Side-chain changes in a minibinder against a calponin-homology domain protein

The target was a calponin-homology (CH) domain-containing protein from Mesangiospermae.

Target sequence: MSGFVGVLVSDPWLQSQFTQVELRGLKSNYLSAKGDSGHVTIGNLPPVMVKLKGLHEVLTEEEISAILNASYPDDDHEMDFEAYLRVLLIVCCSAHINGYLGDDPFLKNYLPLDPASDDLFNLAKDGVLLCKLINVAVPGTIDERAINTKRVLNPWERNENHTLCLNSAKAIGCTVVNIGTQDLVEGRPHLVLGFDISNIKIQLLADLKPEETPQLVD

Starting binder sequence: DDEEMRIVFEMYQFVSQMIQQLRQAIASASGEERRRLQALLNILMTIQIILYLMLEELQREEEERRRRRQ

The two are predicted to dock like this:
Amino acid sequence: MSGFVGVLVSDPWLQSQFTQVELRGLKSNYLSAKGDSGHVTIGNLPPVMVKLKGLHEVLTEEEISAILNASYPDDDHEMDFEAYLRVLLIVCCSAHINGYLGDDPFLKNYLPLDPASDDLFNLAKDGVLLCKLINVAVPGTIDERAINTKRVLNPWERNENHTLCLNSAKAIGCTVVNIGTQDLVEGRPHLVLGFDISNIKIQLLADLKPEETPQLVD
Amino acid sequence: DDEEMRIVFEMYQFVSQMIQQLRQAIASASGEERRRLQALLNILMTIQIILYLMLEELQREEEERRRRRQ
């Protein structure tokens, strides 16, 4: 076996969100956007990003351009690989939230999330989204009536939601440590079958052509 | 503001600990148990990513407020 050097991402948190197989394919996709300048720019990325299976099924090239331009209006702006990875995580998170909570009586008015907008951050800031996701993970953890779900929350109402989320996260931690996990998702087969960040990231890599990601052929 | 950042940071720490424990459990699991643990991991990772992004935004807002007071 010849020496293999992994793809390095300087932010350890960001690196931990991907396997090395995923990083190799995503780096190859990113680098294939290099223009004659030798740099990857915002304007170069949509034609190559649309080829990723996870994005192709969800977004057009024009929608990818809009997402990038929401944060980087200048198409000539150089985009580094870490920023490219962060955009992909936002898209993946938005897709998972839309799948987990698309039928939620309150949140359905704000879903599906538009990755080009501030919707994800705005919903997260109020604490409602986090409380709802905790209940997806371990049903019944938070009494839905205790969540402040108004259209506009004041700072005290937001802090109440965040405090409720924190106390519930502590309770979930005790549950995971102390008992086997087969009861955690037993009554919700859709959580077992369909919505897996690892599977979405694998799908992003699966349709790359061999000439674009030669490492994946091996 | 400081209180909000502290609460979000504590949530991030607990969720990160749960993810670590869950990855260890998945490593020794198989079949249907592994799929159930993976589904739970995906939800917790979604929560952790949201918490991380919130922390970055709260830090940015606090730095902006400090500069305006000077």

All structures and binding effects described here were predicted by computation, and none was measured in an experiment.

The first step changed the binder's isoleucine 7 to tyrosine and methionine 11 to aspartate, and was strongly disfavored by the calculation. These first-helix residues had together covered the target's His162, Cys165 and Leu166. Tyr7 lay against target Asn159 instead, and Asp11 hydrogen-bonded to His162, probably a poor exchange for nonpolar packing. The starting design remained the baseline.

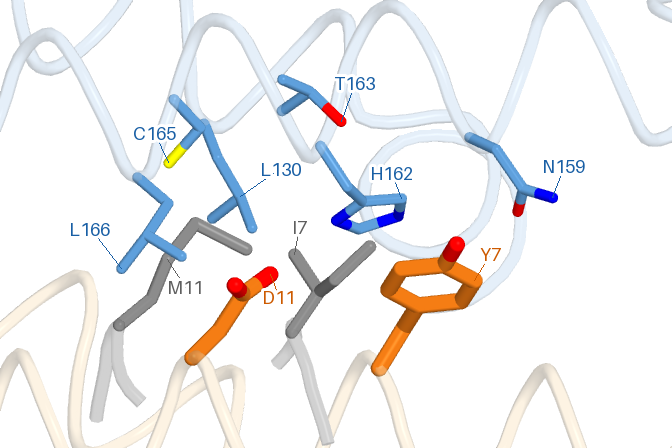
Isoleucine 7 to tyrosine and methionine 11 to aspartate, old side chains gray and new ones orange, with target Asn159, His162 and Leu166 in blue. These views use one predicted model apiece and draw its polar contacts as dashes; the text counts only contacts that most of the models share.

The second step, glutamine 24 to arginine with leucine 44 to phenylalanine, was favored. Position 24 had no stable target contact either way. On the second helix, however, Phe44 reached the target's Ala137 and Ile172, where leucine had found no lasting partner, so the larger ring plausibly filled a nonpolar gap. Both changes entered the baseline.

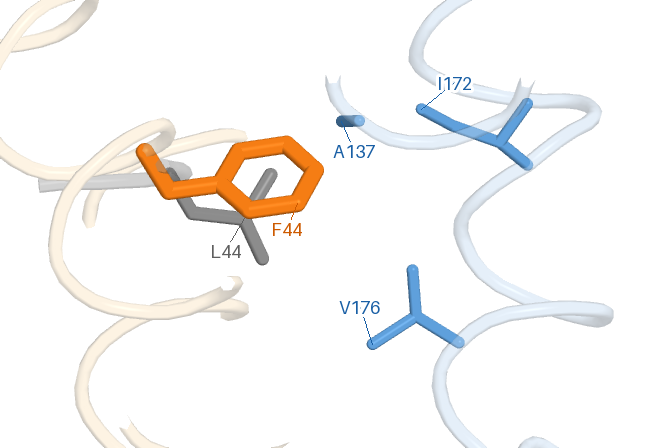
Leucine 44 to phenylalanine, with target Ala137, Ile172 and Val176.

Next came glutamate 10 to glutamine, methionine 18 to isoleucine and threonine 46 to asparagine, which the calculation disfavored. Gln10 lost the salt bridge to target Lys170, and Ile18 kept target Gly173 but not Val176. Asn46 preserved a hydrogen bond to target His96 while trading Ile97 for Cys93. The binder also shifted, leaving no single cause evident.

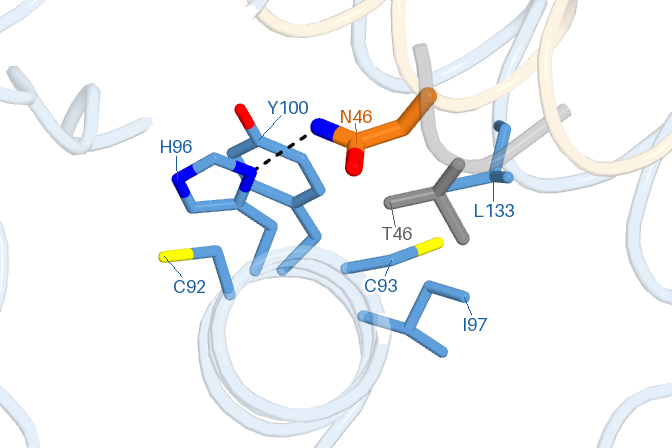
Threonine 46 to asparagine, with target Cys93, His96 and Ile97.

Changing isoleucine 50 to tryptophan and tyrosine 52 to methionine was heavily disfavored. Ile50 had nestled among the target's Ala124, Leu129 and Leu130; tryptophan met Cys93, Ile97 and Leu120 instead, while Met52 stayed against target Trp13. The binder moved and lost its salt bridge to target Lys170, suggesting that the indole was too bulky for the original site.

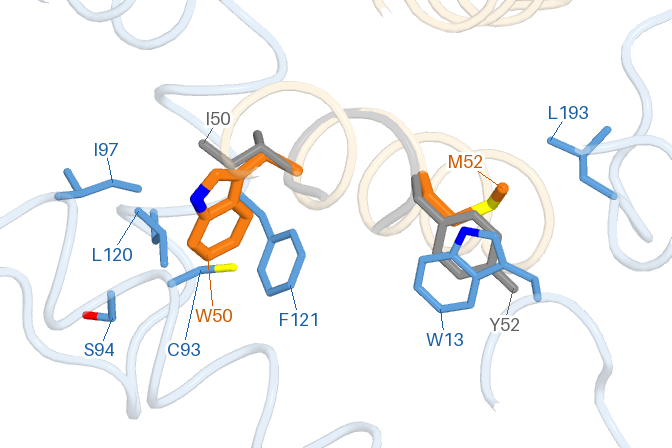
Isoleucine 50 to tryptophan and tyrosine 52 to methionine, the old binder overlaid on the new pose, with target Trp13, Ile97 and Leu120.

Phenylalanine 9 to tyrosine with leucine 53 to phenylalanine left the calculation indifferent. Neither residue at position 9 engaged the target consistently. Phe53 retained target Ile90 but gave up Leu120, so the ring brought no evident advantage. The baseline was unchanged.

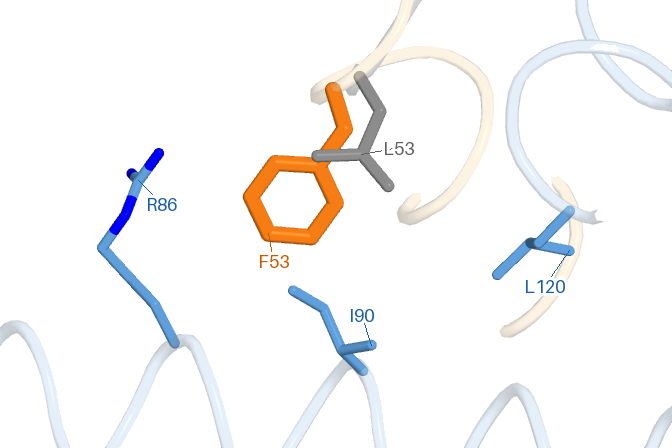
Leucine 53 to phenylalanine, with target Arg86, Ile90 and Leu120.

The sixth step combined glutamate 4 to tyrosine, phenylalanine 44 to methionine and methionine 45 to tyrosine, and was disfavored. Tyr4 replaced a salt bridge to target Arg158 with a hydrogen bond to the backbone of Lys125. Met44 only grazed target Ala137 and lost Ile172, while Tyr45 found target Ala206 as the binder shifted. The lost charge pair and ring may both have mattered.

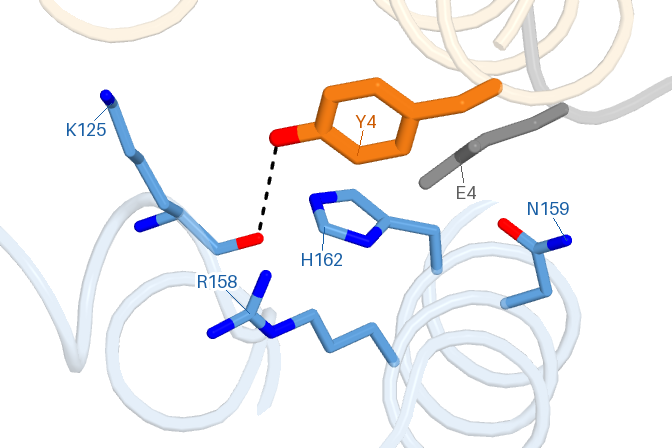
Glutamate 4 to tyrosine, with target Lys125, Arg158 and His162.

Arginine 6 to methionine, methionine 18 to isoleucine and glutamate 56 to tyrosine were together favored by the calculation. Position 6 remained without a stable partner. Ile18 added target Ile172 to Gly173 and Val176, and Tyr56 rested against target Arg86, which glutamate had merely brushed. Better packing on either helix could have been responsible, although Ile18 had also appeared in a disfavored combination. All three changes joined the baseline.

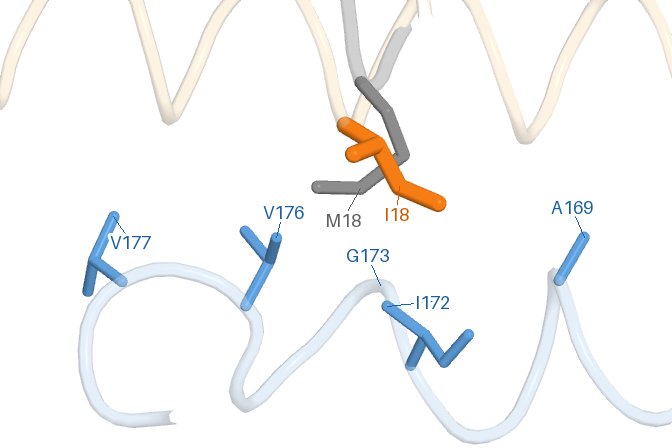
Methionine 18 to isoleucine, with target Ile172, Gly173 and Val176.

Against this baseline, isoleucine 49 to valine with tyrosine 52 to phenylalanine was disfavored. The shorter Val49 no longer reached target Leu89. Tyr52 had hydrogen-bonded to the target's Asp11 and Arg86 and lain against its Trp13 and Leu14; phenylalanine, lacking the hydroxyl, kept only Trp13. Either small deletion could have carried the cost.

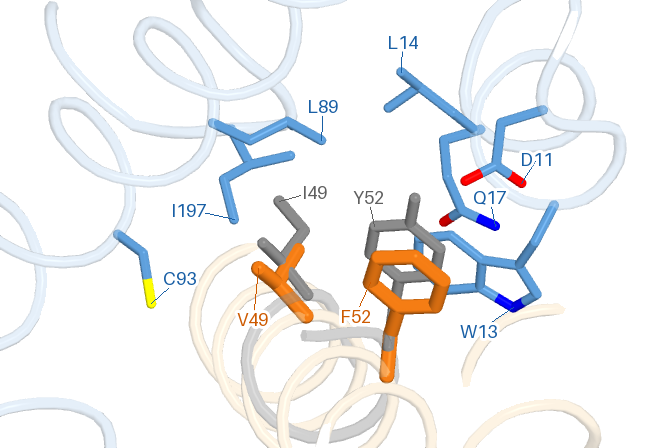
Isoleucine 49 to valine and tyrosine 52 to phenylalanine, with target Asp11, Trp13 and Leu89.

The ninth step changed glutamate 4 to glutamine, isoleucine 18 to tryptophan and threonine 46 to asparagine; the calculation disfavored it. Position 4 stayed peripheral. Trp18 added a hydrogen bond to the backbone of target Ala169, and Asn46 bonded to target His96 and Tyr100 but left Ile97. The binder's Phe14 and Ala25 also lost packing. Burying polar groups means stripping away water, a cost the new bonds may not have repaid.

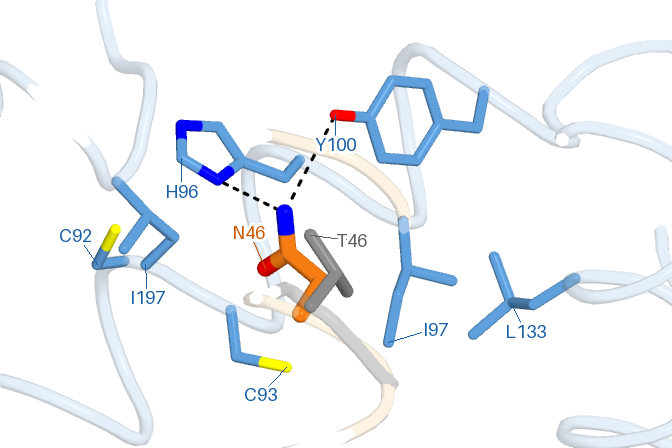
Threonine 46 to asparagine, with target His96, Ile97 and Tyr100.

Phenylalanine 14 to glutamate, alanine 39 to phenylalanine and leucine 40 to glutamine were jointly neither favored nor disfavored. Glu14 kept target Lys170 but lost Ala169. Phe39 spread over the target's Val136, Leu184 and Leu191, and Gln40 exchanged packing against target Ala137 for a hydrogen bond to its backbone. Gains and losses possibly cancelled, and nothing was carried forward.

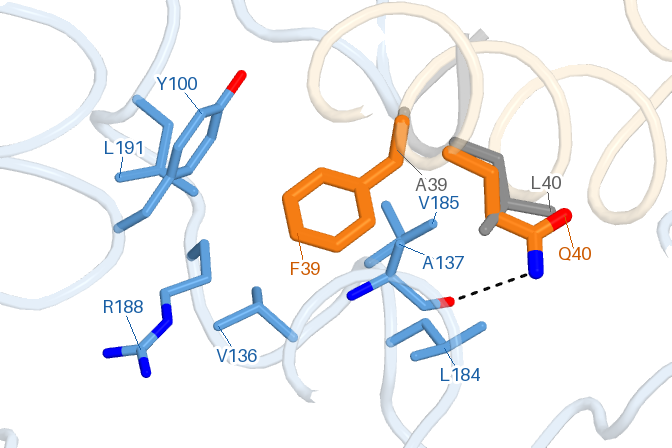
Alanine 39 to phenylalanine and leucine 40 to glutamine, with target Val136, Ala137 and Leu184.

A step combining phenylalanine 14 to glutamine, threonine 46 to serine and isoleucine 50 to methionine was disfavored. Gln14 lost target Ala169, and Ser46, without threonine's methyl group, lost target Ile97. Met50 left target Cys93 but extended to Leu120, Ala124 and Leu133. That wider reach apparently failed to offset thinner packing elsewhere, or the cost of ordering a flexible side chain.

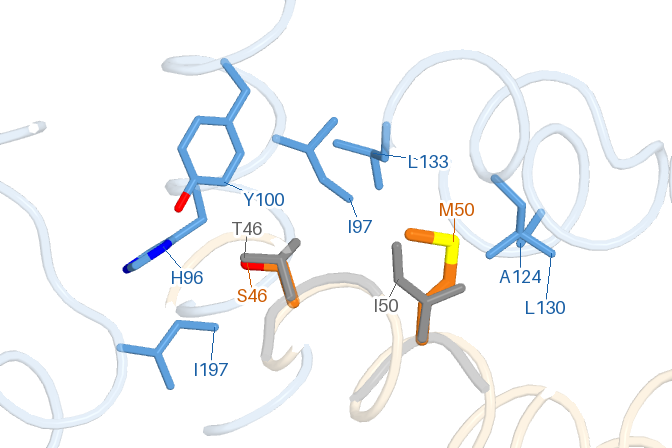
Threonine 46 to serine and isoleucine 50 to methionine, with target Ile97, Ala124 and Leu133.

Glutamate 32 to leucine, tyrosine 52 to glutamate and glutamine 59 to valine followed, and the calculation disfavored them. Leu32 removed a like-charge encounter with target Glu186 and touched Val185, while Val59 lost a faint contact with target Trp13. Glu52 kept Trp13 but forfeited the hydrogen bonds to target Asp11 and Arg86, the likeliest source of the penalty.

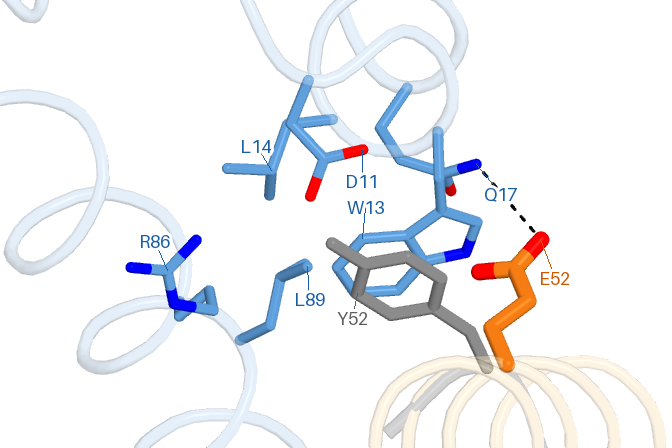
Tyrosine 52 to glutamate, with target Asp11, Trp13 and Arg86.

Changing phenylalanine 9 to leucine, glutamine 21 to methionine and glutamate 32 to methionine made little difference to the calculation. Leu9 touched target Trp13, as phenylalanine did in this baseline. Met21 firmed up a marginal contact with target Cys174, and Met32 removed the charge near target Glu186. These contacts did not explain the lack of gain, and the baseline stood.

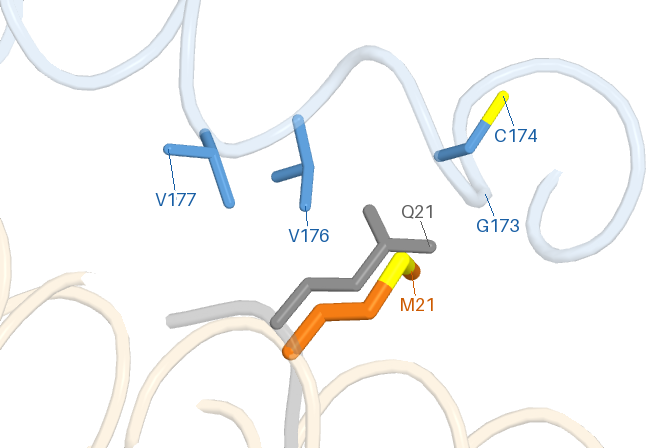
Glutamine 21 to methionine, with target Cys174, Val176 and Val177.

The fourteenth step, phenylalanine 14 to glutamine, glutamine 38 to glutamate and asparagine 42 to glycine, was about neutral and was not retained. This time Gln14 held both target Ala169 and Lys170, suggesting that a ring was dispensable there. Positions 38 and 42 had only skimmed the target; Glu38 still did, and the backbone of Gly42 hydrogen-bonded to target Tyr100.

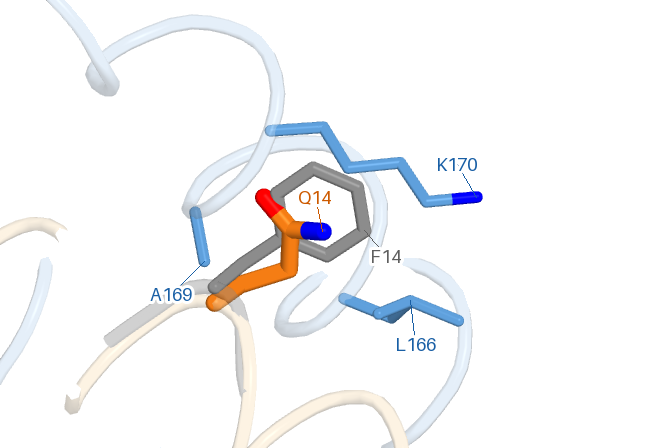
Phenylalanine 14 to glutamine, with target Leu166, Ala169 and Lys170.

With glutamate 32 to histidine and arginine 36 to glutamate, the design came out roughly level with the baseline and did not replace it. His32 hydrogen-bonded to target Asp183. Arg36 had leaned on target Val185, whereas Glu36 bonded to the backbone there and at Leu184 but sat near Asp183. One repulsion, with target Glu186, may simply have given way to another.

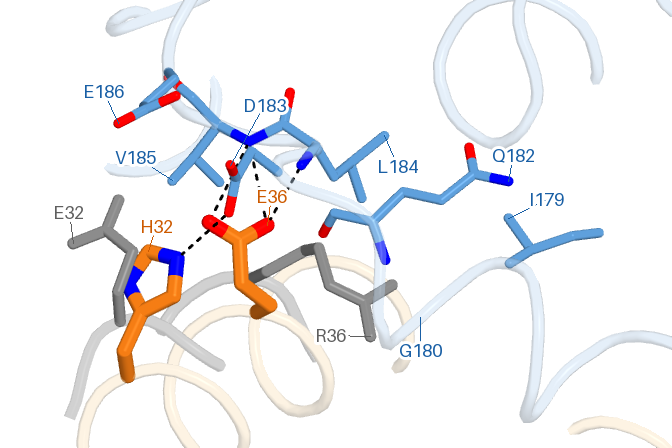
Glutamate 32 to histidine and arginine 36 to glutamate, with target Asp183, Val185 and Glu186.

Leucine 40 to glutamine, asparagine 42 to glycine and threonine 46 to leucine drew no clear preference from the calculation. Gln40 again bonded to the backbone of target Ala137, and Gly42 had no lasting contact. As the binder shifted, Leu46 exchanged target Ile97 for Cys93, His96, Tyr100 and Leu133. Set beside asparagine and serine, this hinted that the site preferred some nonpolar surface. The baseline was kept.

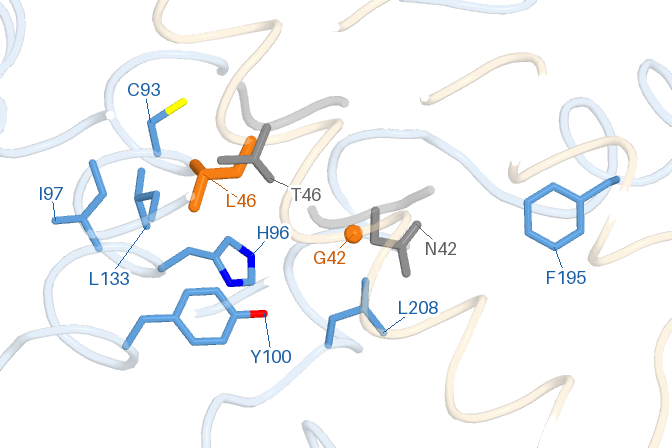
Asparagine 42 to glycine and threonine 46 to leucine, with target His96, Tyr100 and Leu133.

Isoleucine 49 to methionine, paired with tyrosine 52 to tryptophan, was disfavored by the calculation. Met49 swapped target Ile197 for Trp13. Trp52 also lay against target Trp13 but reproduced neither of tyrosine's hydrogen bonds, implying that aromatic bulk could not stand in for a well-placed hydroxyl.

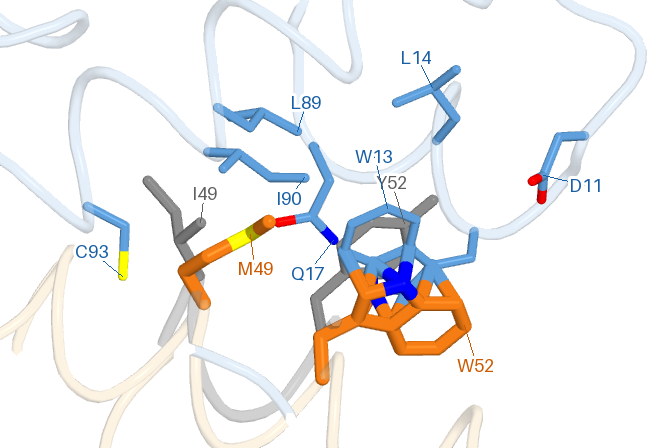
Isoleucine 49 to methionine and tyrosine 52 to tryptophan, with target Asp11, Trp13 and Leu89.

Glutamate 10 to glutamine with methionine 11 to isoleucine left the prediction essentially unchanged, and neither was adopted. Gln10 stayed against target Leu166 without the salt bridge to Lys170, which therefore seemed expendable. Ile11 preserved methionine's contacts with target His162, Cys165 and Leu166, as aspartate had not, consistent with a need for nonpolar character.

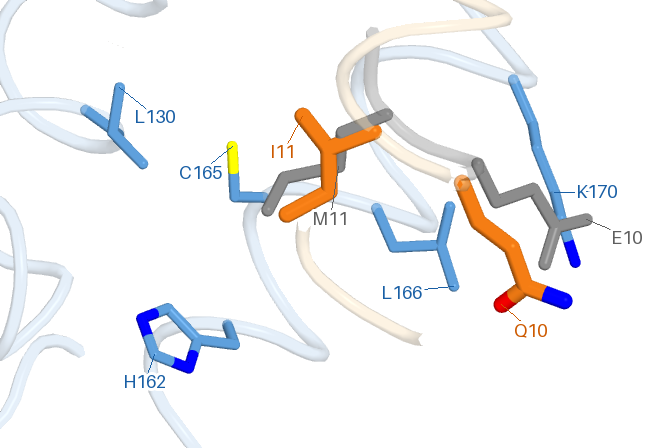
Glutamate 10 to glutamine and methionine 11 to isoleucine, with target Cys165, Leu166 and Lys170.

The best design was thus the baseline from the seventh step, strongly favored by the calculation over the start. It carried arginine 6 to methionine, methionine 18 to isoleucine, glutamine 24 to arginine, leucine 44 to phenylalanine and glutamate 56 to tyrosine.

Final binder sequence: DDEEMMIVFEMYQFVSQIIQQLRRAIASASGEERRRLQALLNIFMTIQIILYLMLYELQREEEERRRRRQ

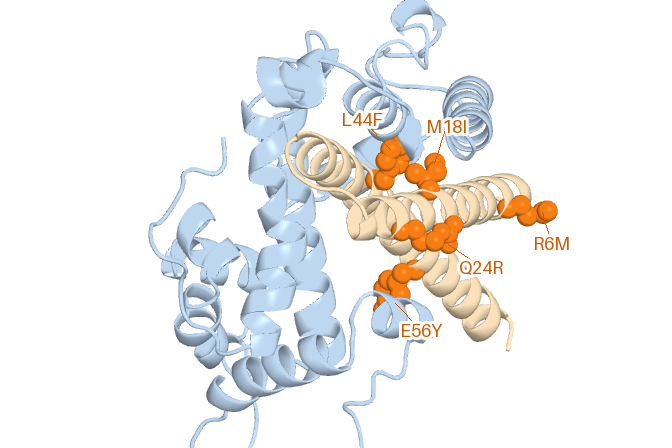
The whole final complex, target pale blue and binder pale orange, with side chains that differ from the start as orange spheres.

For this target, the predictions favored two helices presenting a closely fitted, largely nonpolar face. On the first, Ile7 and a hydrophobic residue at 11 covered target His162 and Leu166, while Ile18 met target Ile172 and Val176. On the second, Ile43, Ile47, Ile49 and Ile50 formed a branched aliphatic core, with threonine or leucine acceptable at 46. Rings at 44 and 56, beside target Ala137 and Arg86 respectively, belonged to the favored steps. Position 52 appeared to need tyrosine, whose hydroxyl could engage target Asp11 and Arg86; every step replacing it was disfavored.

The predictions argued against combinations containing aspartate at 11, asparagine or serine at 46, or replacements for isoleucine at 49 and 50, especially tryptophan at 50. Binder positions 10, 14, 32, 40 and 42 looked more permissive. Because changes always came in groups, these preferences remained inferences, but they pointed toward preserving snug nonpolar packing and the bonds of Tyr52 before adding polar contacts elsewhere.